Antibody Fv design against a HicB family antitoxin

The target is a toxin-antitoxin system HicB family antitoxin from Verrucomicrobiota, possibly a single domain of it: MTRKQIKAQAAHYAKFVEWSDEDQCFIGRCPEIMAGGVHGGDEARVYAELCQAVEEMVGLIHTDGHAMPDPLGKKDFSGKFVLRVEPAMHHRLAAKALAAGESLNSFCVKTLVKA

The starting Fv, with its heavy (HC) and light (LC) chains each numbered sequentially: VH: QVQLVQSGAEVKKPGASVKVSCKASGYNITKYNIHWVRQAPGQRLEWMGDIEANIGYTGYNQKFKGRVTITRDTSASTAYMELSSLRSEDTAVYYCARDGGLGLRSWGQGTLVTVSS VL: DIVMTQSPLSLPVTPGEPASISCRSRQSSLFSSFSSSLAWYLQKPGQSPQLLIYKVSNRFSGVPDRFSGSGSGTDFTLKISRVEAEDVGVYYCFQTFSYPVTFGGGTKLEIK

Computed backbone of the complex, before any changes:
């Protein structure tokens, strides 16, 4: 793989940087491709280190001849799930759907698409 | 405050299966990965696999692939490791450990699994 | 798989003297991010393992300052400046950079 191909592949994997109150630092993870994470006191630096680690991991997997993990979208999804909301939110969504002349499901789908 | 409490010791025959539980308390089980590590008597630590906190991806040591299944029940705050087709070589203490981003920092007390005829 | 090789396998030490434990991996020199995952653990007799050092050189909370870690490239070192009786046990290096996660073979520290 070229350097450009590695960067493009690495960009498909979801990366998270979150503050940990327990550890008093930022923790960066890329669960689709990495077992561990990165950490530090600077959020931007943690994200940069995470990106570098994911690129290096993509290169390693390719060099070892292993199958590249598919991004989250390859998981088999039925298109059905249960969303639990507070009763007040449920009432508000139902009222908005009614006002729009739509089923609750249709209204929620249109709203989620715009998120 | 973080605690990982494992199920009790088990004695199994070759060919059977064992399912070890690891109940987490003091933190949100969906925030940190859970790893499974074993140690045969007098031997080094050996990583078996993990389950990712957010999405539930699993990673396995290929040595155990096909025999190990790691799952979780987030409503019970519990992770599980099931090892099938047990052999005498699987006699070991099995640990769960929480990956806090700095390493495996919270460990369960261990579960001895003895495989004997 | 990233192979972690520790030496020595057994380390008898006189109390009050220093100890040094080596961990080596040839693959780690290929990856600048490897150090983010390199950690050291102590398993005291009859206990679960405990984290000592993370990210090569950072002491985990509550770990005495007589423990220090260093290294880069292929070679990593755990040092104890003055060994105490409570330091006996098996020391492991550990990497989480790639699957499978691997430990070194361990170094048994004993008081002689």
């Amino acid at each position: 793989m070229t350097r450009k191909q590695i960067k493009a592949q690495a960009a498909h994997y979801a990366k998270f940087v979150e503050w940990s109150d327990e550890d008093q630092c930022f923790i960066g993870r890329c669960p689709e491709i990495m077992a561990g994470g990165v950490h530090g006191g600077d959020e931007a630096r943690v994200y940069a280190e995470l990106c570098q680690a994911v690129e290096e991991m993509v290169g390693l997997i390719h060099t070892d001849g292993h199958a590249m993990p598919d991004p989250l979208g390859k998981k088999d999804f039925s298109g059905k799930f249960v969303l639990r909301v507070e009763p007040a939110m449920h009432h508000r969504l139902a009222a908005k759907a009614l006002a729009a002349g739509e089923s609750l499901n249709s209204f929620c789908v249109k709203t989620l698409v715009k998120a | 405050q973080v605690q990982l409490v494992q199920s009790g010791a088990e004695v199994k025959k070759p060919g059977a299966s064992v399912k070890v539980s690891c109940k987490a308390s003091g933190y949100n089980i969906t925030k940190y990965n859970i790893h499974w590590v074993r140690q045969a008597p007098g031997q080094r630590l050996e990583w078996m696999g993990d389950i990712e906190a957010n999405i539930g991806y699993t990673g396995y040591n290929q040595k155990f692939k096909g025999r190990v299944t790691i799952t979780r029940d987030t409503s019970a705050s519990t992770a599980y490791m099931e090892l099938s087709s047990l052999r005498s070589e699987d006699t070991a203490v099995y640990y769960c450990a929480r990956d806090g981003g700095l390493g495996l920092r919270s460990w369960g007390q261990g579960t001895l699994v003895t495989v004997s005829s | 798989d990233i192979v972690m090789t520790q030496s020595p396998l057994s380390l008898p030490v006189t109390p009050g003297e220093p100890a040094s434990i080596s961990c080596r991996s040839r693959q780690s020199s290929l990856f600048s991010s490897f150090s983010s995952s390199l950690a050291w653990y102590l398993q005291k007799p009859g206990q679960s393992p405990q984290l000592l050092i993370y990210k090569v050189s950072n002491r985990f909370s509550g770990v005495p300052d007589r423990f220090s870690g260093s290294g880069s490239g292929t070679d990593f070192t755990l040092k104890i400046s003055r060994v105490e009786a409570e330091d006996v046990g098996v020391y492991y290096c550990f990497q989480t950079f790639s699957y499978p996660v691997t430990f070194g073979g361990g170094t048994k520290l004993e008081i002689k």

All structures and binding changes here are computed by a model that assesses predicted interfaces, and none is measured.

Trial 1 changes HC aspartate 99 to tyrosine, glycine 100 to histidine and glycine 101 to glutamate. HC Asp99 forms a salt bridge with the target's Arg29, and both glycines graze its Ile27 and Arg29. In our computational screen, these edits are predicted to weaken binding. No reliable complex emerges, perhaps because the bridge is gone and the CDR-H3 loop is crowded.

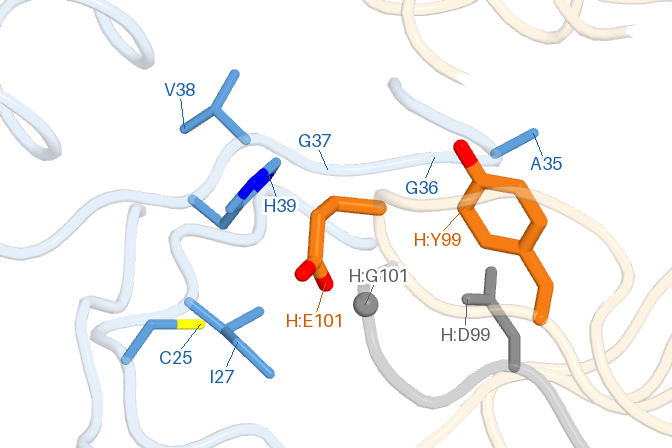
HC aspartate 99 to tyrosine and glycine 101 to glutamate near target Ile27 and His39, with old side chains gray, new ones orange and the target blue. These views use one predicted model apiece and draw its polar contacts as dashes; the text counts only contacts that most of the models share.

Trial 2 changes HC tyrosine 57 to aspartate, HC glycine 101 to isoleucine and LC tyrosine 54 to arginine. HC Tyr57 rests on target Pro31, Glu32 and Leu72, HC Gly101 skims Ile27, and LC Tyr54 lies against His39. Computationally, this binder compares unfavorably with the current lead. Its placement is uncertain, though trading two packing rings for charges is plausibly costly.

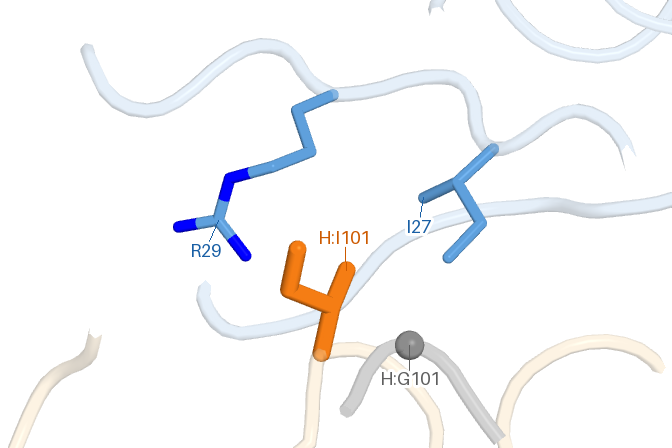
HC glycine 101 to isoleucine, with target Ile27 and Arg29.

Trial 3 changes LC serine 98 to alanine and tyrosine 99 to phenylalanine in CDR-L3, where they touch target Met57 and Met34–Ala35, respectively. The way I see it, the pair is a predicted gain for binding, and it becomes the current lead. Both contacts persist, and LC Phe99 adds target Ile33. Shedding two hydroxyls probably suits this nonpolar patch.

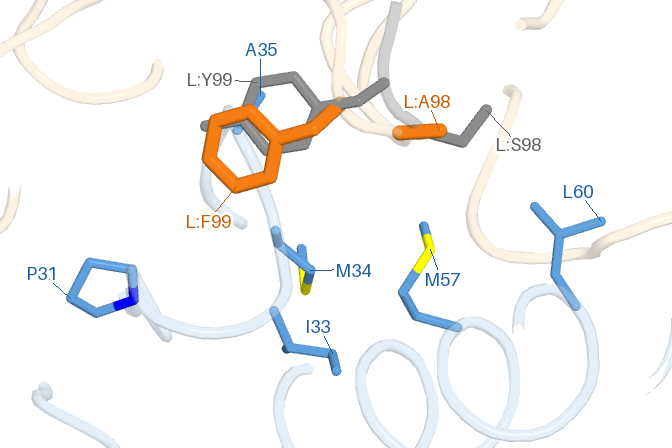
LC serine 98 to alanine and tyrosine 99 to phenylalanine, with target Ile33, Met34, Ala35 and Met57.

Trial 4 changes HC arginine 105 to lysine, LC phenylalanine 97 to leucine and LC phenylalanine 99 to arginine. The old residues respectively bridge to target Glu22 and Asp23, lean on Glu56 and Met57, and cover Ile33 to Ala35. Our screen predicts stronger binding, and all three edits carry forward. HC Lys105 keeps both bridges, while LC Leu97 and Arg99 hydrogen-bond to the backbone of target Ala35 and Pro31, respectively. Gripping this loop's backbone may outweigh the loss of HC Asp99's salt bridge.

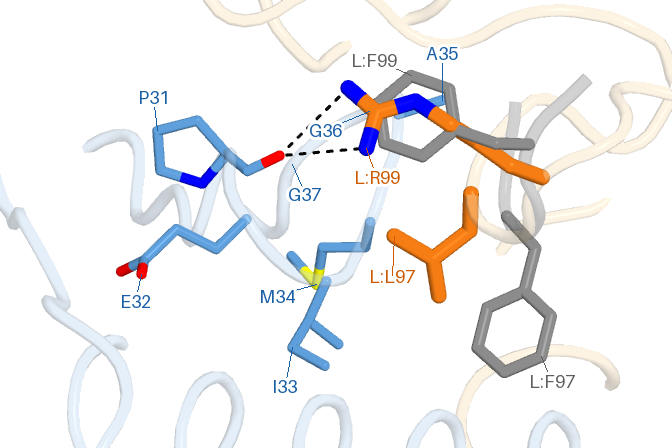
LC phenylalanine 97 to leucine and phenylalanine 99 to arginine, along target Pro31 to Gly37.

Trial 5 changes HC asparagine 33 to proline, LC serine 29 to tyrosine and LC serine 32 to lysine. HC Asn33 bonds to the target's Ala35 backbone, LC Ser29 has no stable partner, and LC Ser32 bonds to target Glu56. Computationally, the binder compares favorably with the current lead and replaces it. LC Tyr29 spreads over Glu56, Gly59, Leu60 and Thr63 of the target helix, where the glycine likely leaves room for a ring. LC Lys32 keeps only the backbone bond, HC Pro33 meets target Arg29, and the HC Asp99 bridge returns, so credit may be shared.

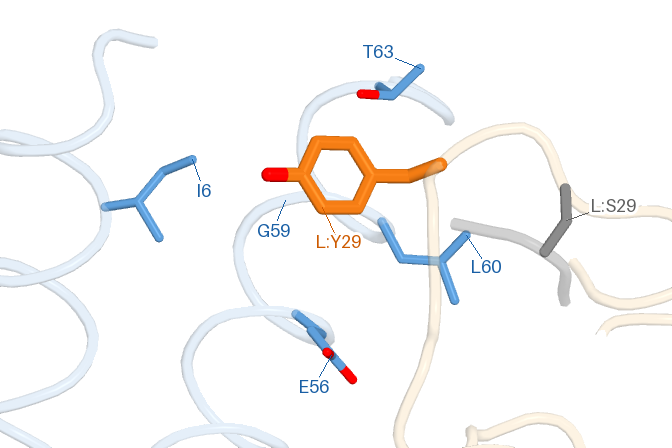
LC serine 29 to tyrosine by target Glu56, Gly59, Leu60 and Thr63, with the old binder superimposed on the new pose.

Trial 6 changes HC arginine 98 to threonine, HC lysine 105 to isoleucine and LC tyrosine 29 to glutamate. The basic pair bridges to the target's Glu22–Asp23 loop, and the tyrosine covers its helix. I read this as a predicted loss for binding. Those bridges and the helix contact disappear, probably because neutral residues cannot complement the acidic loop and glutamate suits a helix bearing Glu56 poorly.

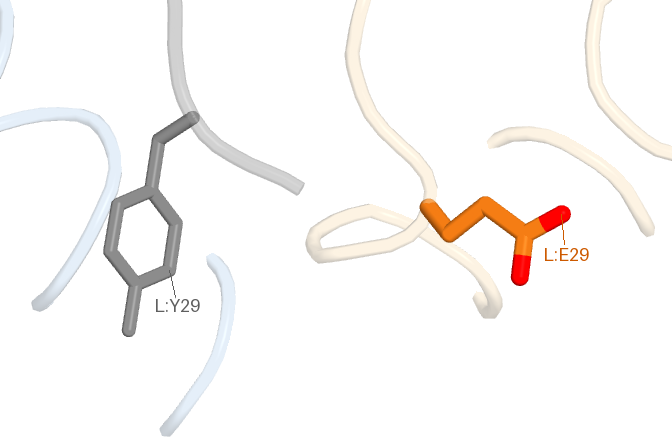
LC tyrosine 29 to glutamate, with the old binder superimposed on the new pose and no target residue near enough to draw.

Trial 7 changes HC tyrosine 57 to aspartate, HC glycine 100 to isoleucine and LC phenylalanine 31 to glutamine. These sit against target Pro31 and Glu32, loosely by Asp23, and against Glu56 and Met57, respectively. The screen predicts much weaker binding. HC Asp57 disengages, HC Ile100 adds nothing, LC Gln31 only brushes the helix, and LC Tyr29 loses part of its hold. Both aromatic sites appear to need nonpolar bulk.

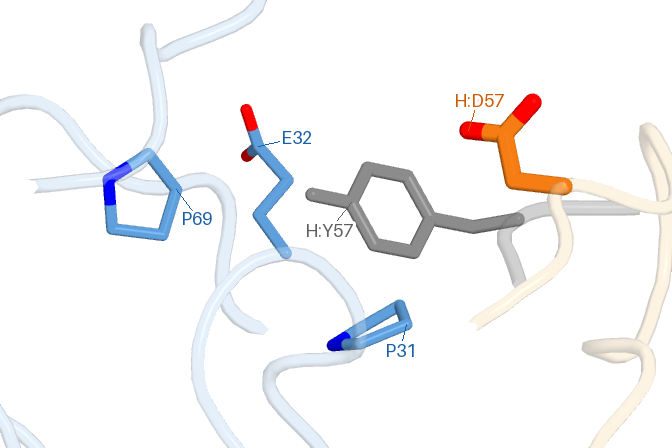
HC tyrosine 57 to aspartate, with target Pro31 and Glu32.

Trial 8 changes LC tyrosine 29 to glutamine, threonine 96 to phenylalanine and arginine 99 to asparagine. LC Tyr29 covers the target helix, while the other two bond to the target backbone, at Gly36 and at Pro31 and Met34. Computationally, the binder falls far short of the current lead. LC Gln29 leaves the helix, and LC Phe96 rests on Gly36 without the bond. LC Asn99 seems too short to reach the arginine's partners.

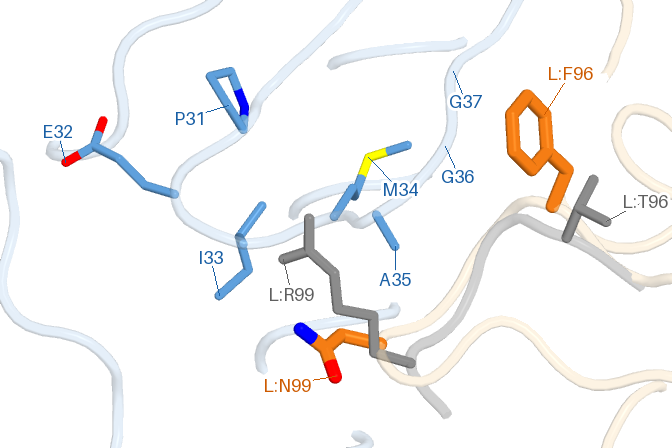
LC threonine 96 to phenylalanine and arginine 99 to asparagine, along target Pro31 to Gly37.

Trial 9 changes HC aspartate 50 to glutamine, LC tyrosine 54 to lysine and LC arginine 99 to tyrosine. They respectively graze target Ala35, lie against His39 and hold the Pro31–Ala35 loop. To my eye, this is a predicted loss. LC Tyr99 preserves both backbone bonds and new salt bridges form elsewhere, but HC Gln50 has no partner and LC Lys54 hardly reaches His39. The missing ring there may be the cost.

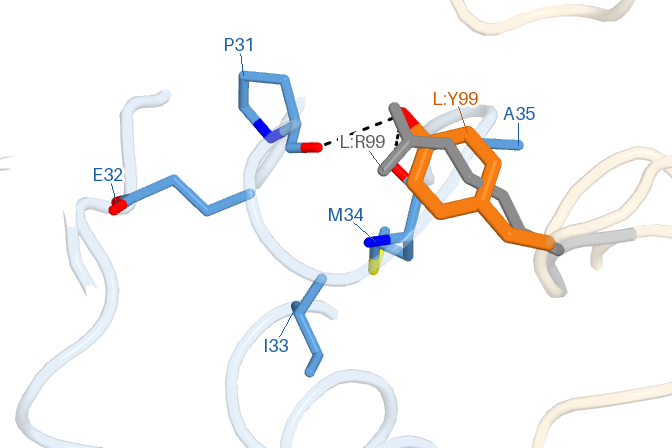
LC arginine 99 to tyrosine, with target Pro31 to Ala35.

Trial 10 changes HC tyrosine 57 to methionine, HC glycine 101 to serine and LC leucine 30 to phenylalanine. They respectively cover target Pro31 and Glu32, bond to His39 through the backbone and skim Glu56. Our screen predicts essentially unchanged binding, so the current lead stays. HC Met57 keeps the packing, suggesting a ring is optional there, and LC Phe30 remains peripheral. HC Ser101 adds bonds to target Asp23, perhaps offset by the loss of the HC Asp99 bridge.

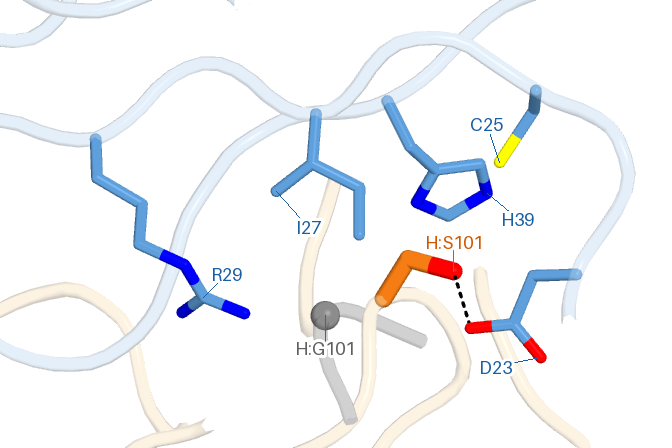
HC glycine 101 to serine, with target Asp23, Ile27 and His39.

Trial 11 changes LC phenylalanine 31 to leucine, serine 36 to glycine and threonine 96 to isoleucine. These respectively contact target Glu56 and Met57, brush Val38 and His39, and bond to Gly36. Computationally, the binder is comparable to the current lead, which stays. LC Leu31 also reaches target Leu60, LC Gly36 loses touch, and LC Ile96 settles on target Ala35 and Gly36. Added packing may just balance lost hydrogen bonds.

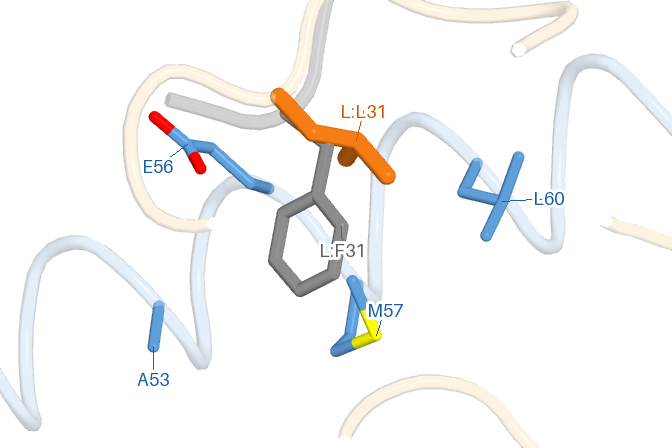
LC phenylalanine 31 to leucine, with target Glu56, Met57 and Leu60.

Trial 12 changes HC leucine 102 to glutamine, LC leucine 97 to phenylalanine and LC arginine 99 to leucine. The first lies on target Asp23 and His39, and the other two bond to the backbone of the Pro31–Ala35 loop. I see a large predicted loss. HC Gln102 keeps its neighbors, but LC Phe97 swings to the helix and LC Leu99 retains only Ala35. Losing both backbone anchors is the likely cause.

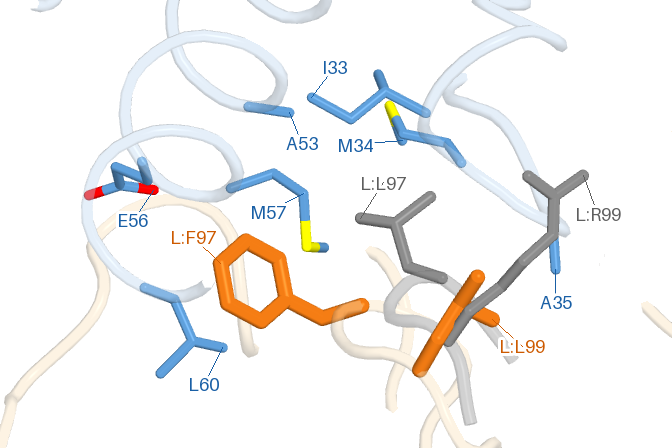
LC leucine 97 to phenylalanine and arginine 99 to leucine, with target Met34, Ala35, Glu56 and Met57.

Trial 13 changes HC glycine 100 to tryptophan, HC glycine 101 to leucine, LC tyrosine 29 to leucine and LC arginine 99 to isoleucine. The glycines sit by target Asp23 and His39, the tyrosine on the helix, and the arginine on the Pro31–Ala35 loop. The screen predicts a steep drop in binding. Both new HC side chains reach Asp23, but HC Leu102 shifts off Asp23 and His39, suggesting crowding. LC Leu29 misses the helix, and LC Ile99 lacks the arginine's hydrogen bonds.

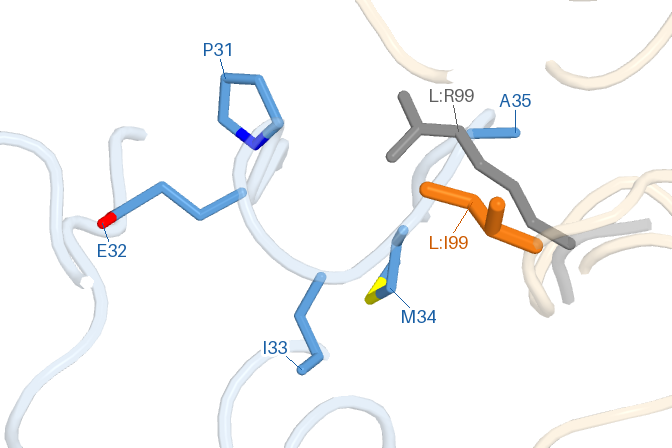
LC arginine 99 to isoleucine, with target Pro31 to Ala35.

Trial 14 changes LC serine 33 to valine and arginine 99 to glutamate. The serine touches target Ala53 and bonds to Glu56, and the arginine bonds to the Pro31 and Met34 backbone. Computationally, the binder fares far worse than the current lead. No dependable pose results, possibly because neither new side chain can donate a hydrogen bond.

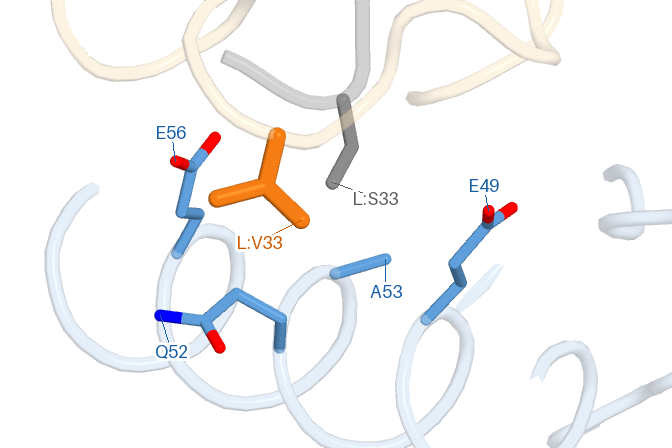
LC serine 33 to valine, with target Ala53 and Glu56.

Trial 15 changes HC glycine 101 to alanine and LC serine 28 to arginine, which bond to target His39 and Asp64, respectively. As I see it, this is a predicted non-event for binding, and neither edit is kept. HC Ala101 fits against target Asp23, Ile27 and His39, so a small side chain seems tolerated. LC Arg28 only grazes Asp64 despite its opposite charge.

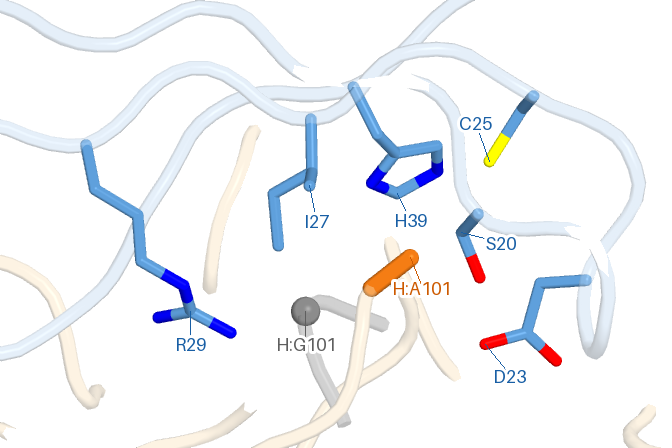
HC glycine 101 to alanine, with target Asp23, Ile27 and His39.

Trial 16 changes HC alanine 53 to proline, HC glycine 100 to threonine, LC phenylalanine 31 to leucine and LC threonine 96 to isoleucine. HC Ala53 has no stable contact, HC Gly100 skims target Asp23, Ile27 and Arg29, LC Phe31 meets Glu56 and Met57, and LC Thr96 bonds to Gly36. Our screen predicts stronger binding, making this the current lead. LC Leu31 keeps its contacts and LC Ile96 covers Ala35 and Gly36, but both also appeared in the neutral trial 11. HC Pro53 and Thr100 make little or no contact, so the contacts leave the gain unexplained; stiffer loops are one possibility.

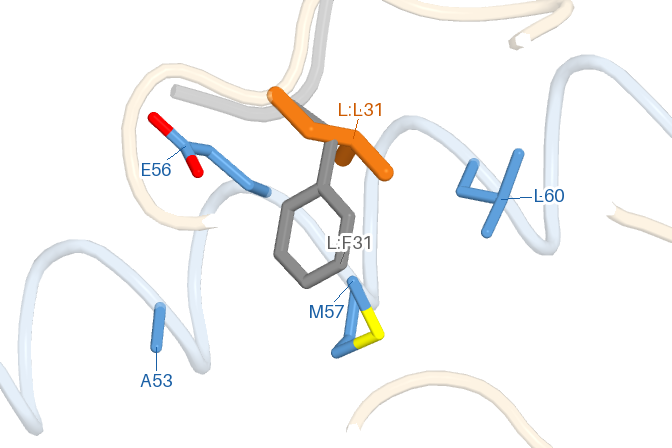
LC phenylalanine 31 to leucine, with target Ala53, Glu56, Met57 and Leu60.

Trial 17 changes LC serine 28 to threonine, tyrosine 29 to phenylalanine, leucine 30 to phenylalanine and isoleucine 96 to valine. They respectively bond to target Asp64, cover the helix, skim Glu56 and rest on Ala35 and Gly36. Computationally, the binder is on a par with the current lead, which stays. LC Val96 loosens while the other three keep their contacts, suggesting that the ring at LC 29 matters more than its hydroxyl.

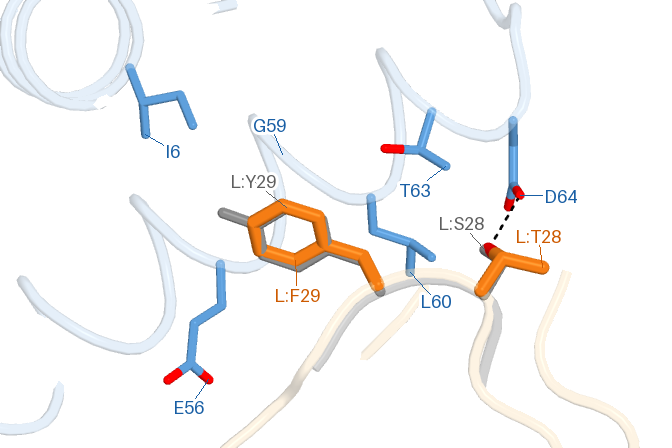
LC serine 28 to threonine and tyrosine 29 to phenylalanine, with target Glu56, Gly59, Leu60 and Asp64.

The best design comes from trial 16 and also builds on trials 3, 4 and 5. It has a confidently modelled interface and is predicted to bind far better than the starting Fv: VH: QVQLVQSGAEVKKPGASVKVSCKASGYNITKYPIHWVRQAPGQRLEWMGDIEPNIGYTGYNQKFKGRVTITRDTSASTAYMELSSLRSEDTAVYYCARDTGLGLKSWGQGTLVTVSS VL: DIVMTQSPLSLPVTPGEPASISCRSRQSYLLKSFSSSLAWYLQKPGQSPQLLIYKVSNRFSGVPDRFSGSGSGTDFTLKISRVEAEDVGVYYCFQILARPVTFGGGTKLEIK

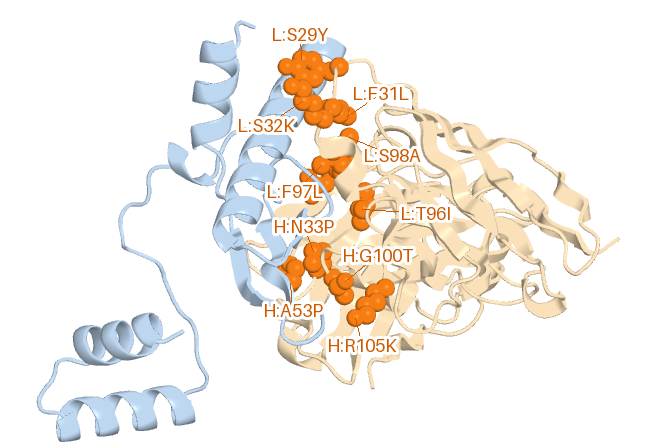
The whole final complex, with the target pale blue, the binder pale orange and side chains that differ from the start as orange spheres.

Edits always came in groups, so preferences at single positions are inferences. On the target helix, the predictions favor an aromatic ring at LC 29 over Gly59 and Leu60, leucine or phenylalanine at LC 31 by Met57, and serine at LC 33 bonding to Glu56. On the target's Pro31–Gly37 loop, they favor LC Leu97 and Arg99 for backbone hydrogen bonds, and tyrosine or methionine at HC 57 for packing. They also favor positive charges at HC 98 and 105 facing target Glu22 and Asp23, HC Asp99 opposite target Arg29, and LC Tyr54 against target His39.

The predictions argue against large side chains at HC 100 and 101, where threonine at the first and glycine, alanine or serine at the second are accommodated. They also disfavor aspartate at HC 57, glutamine at LC 31, losing the ring at LC 29, and short, aliphatic or acidic replacements for LC Arg99.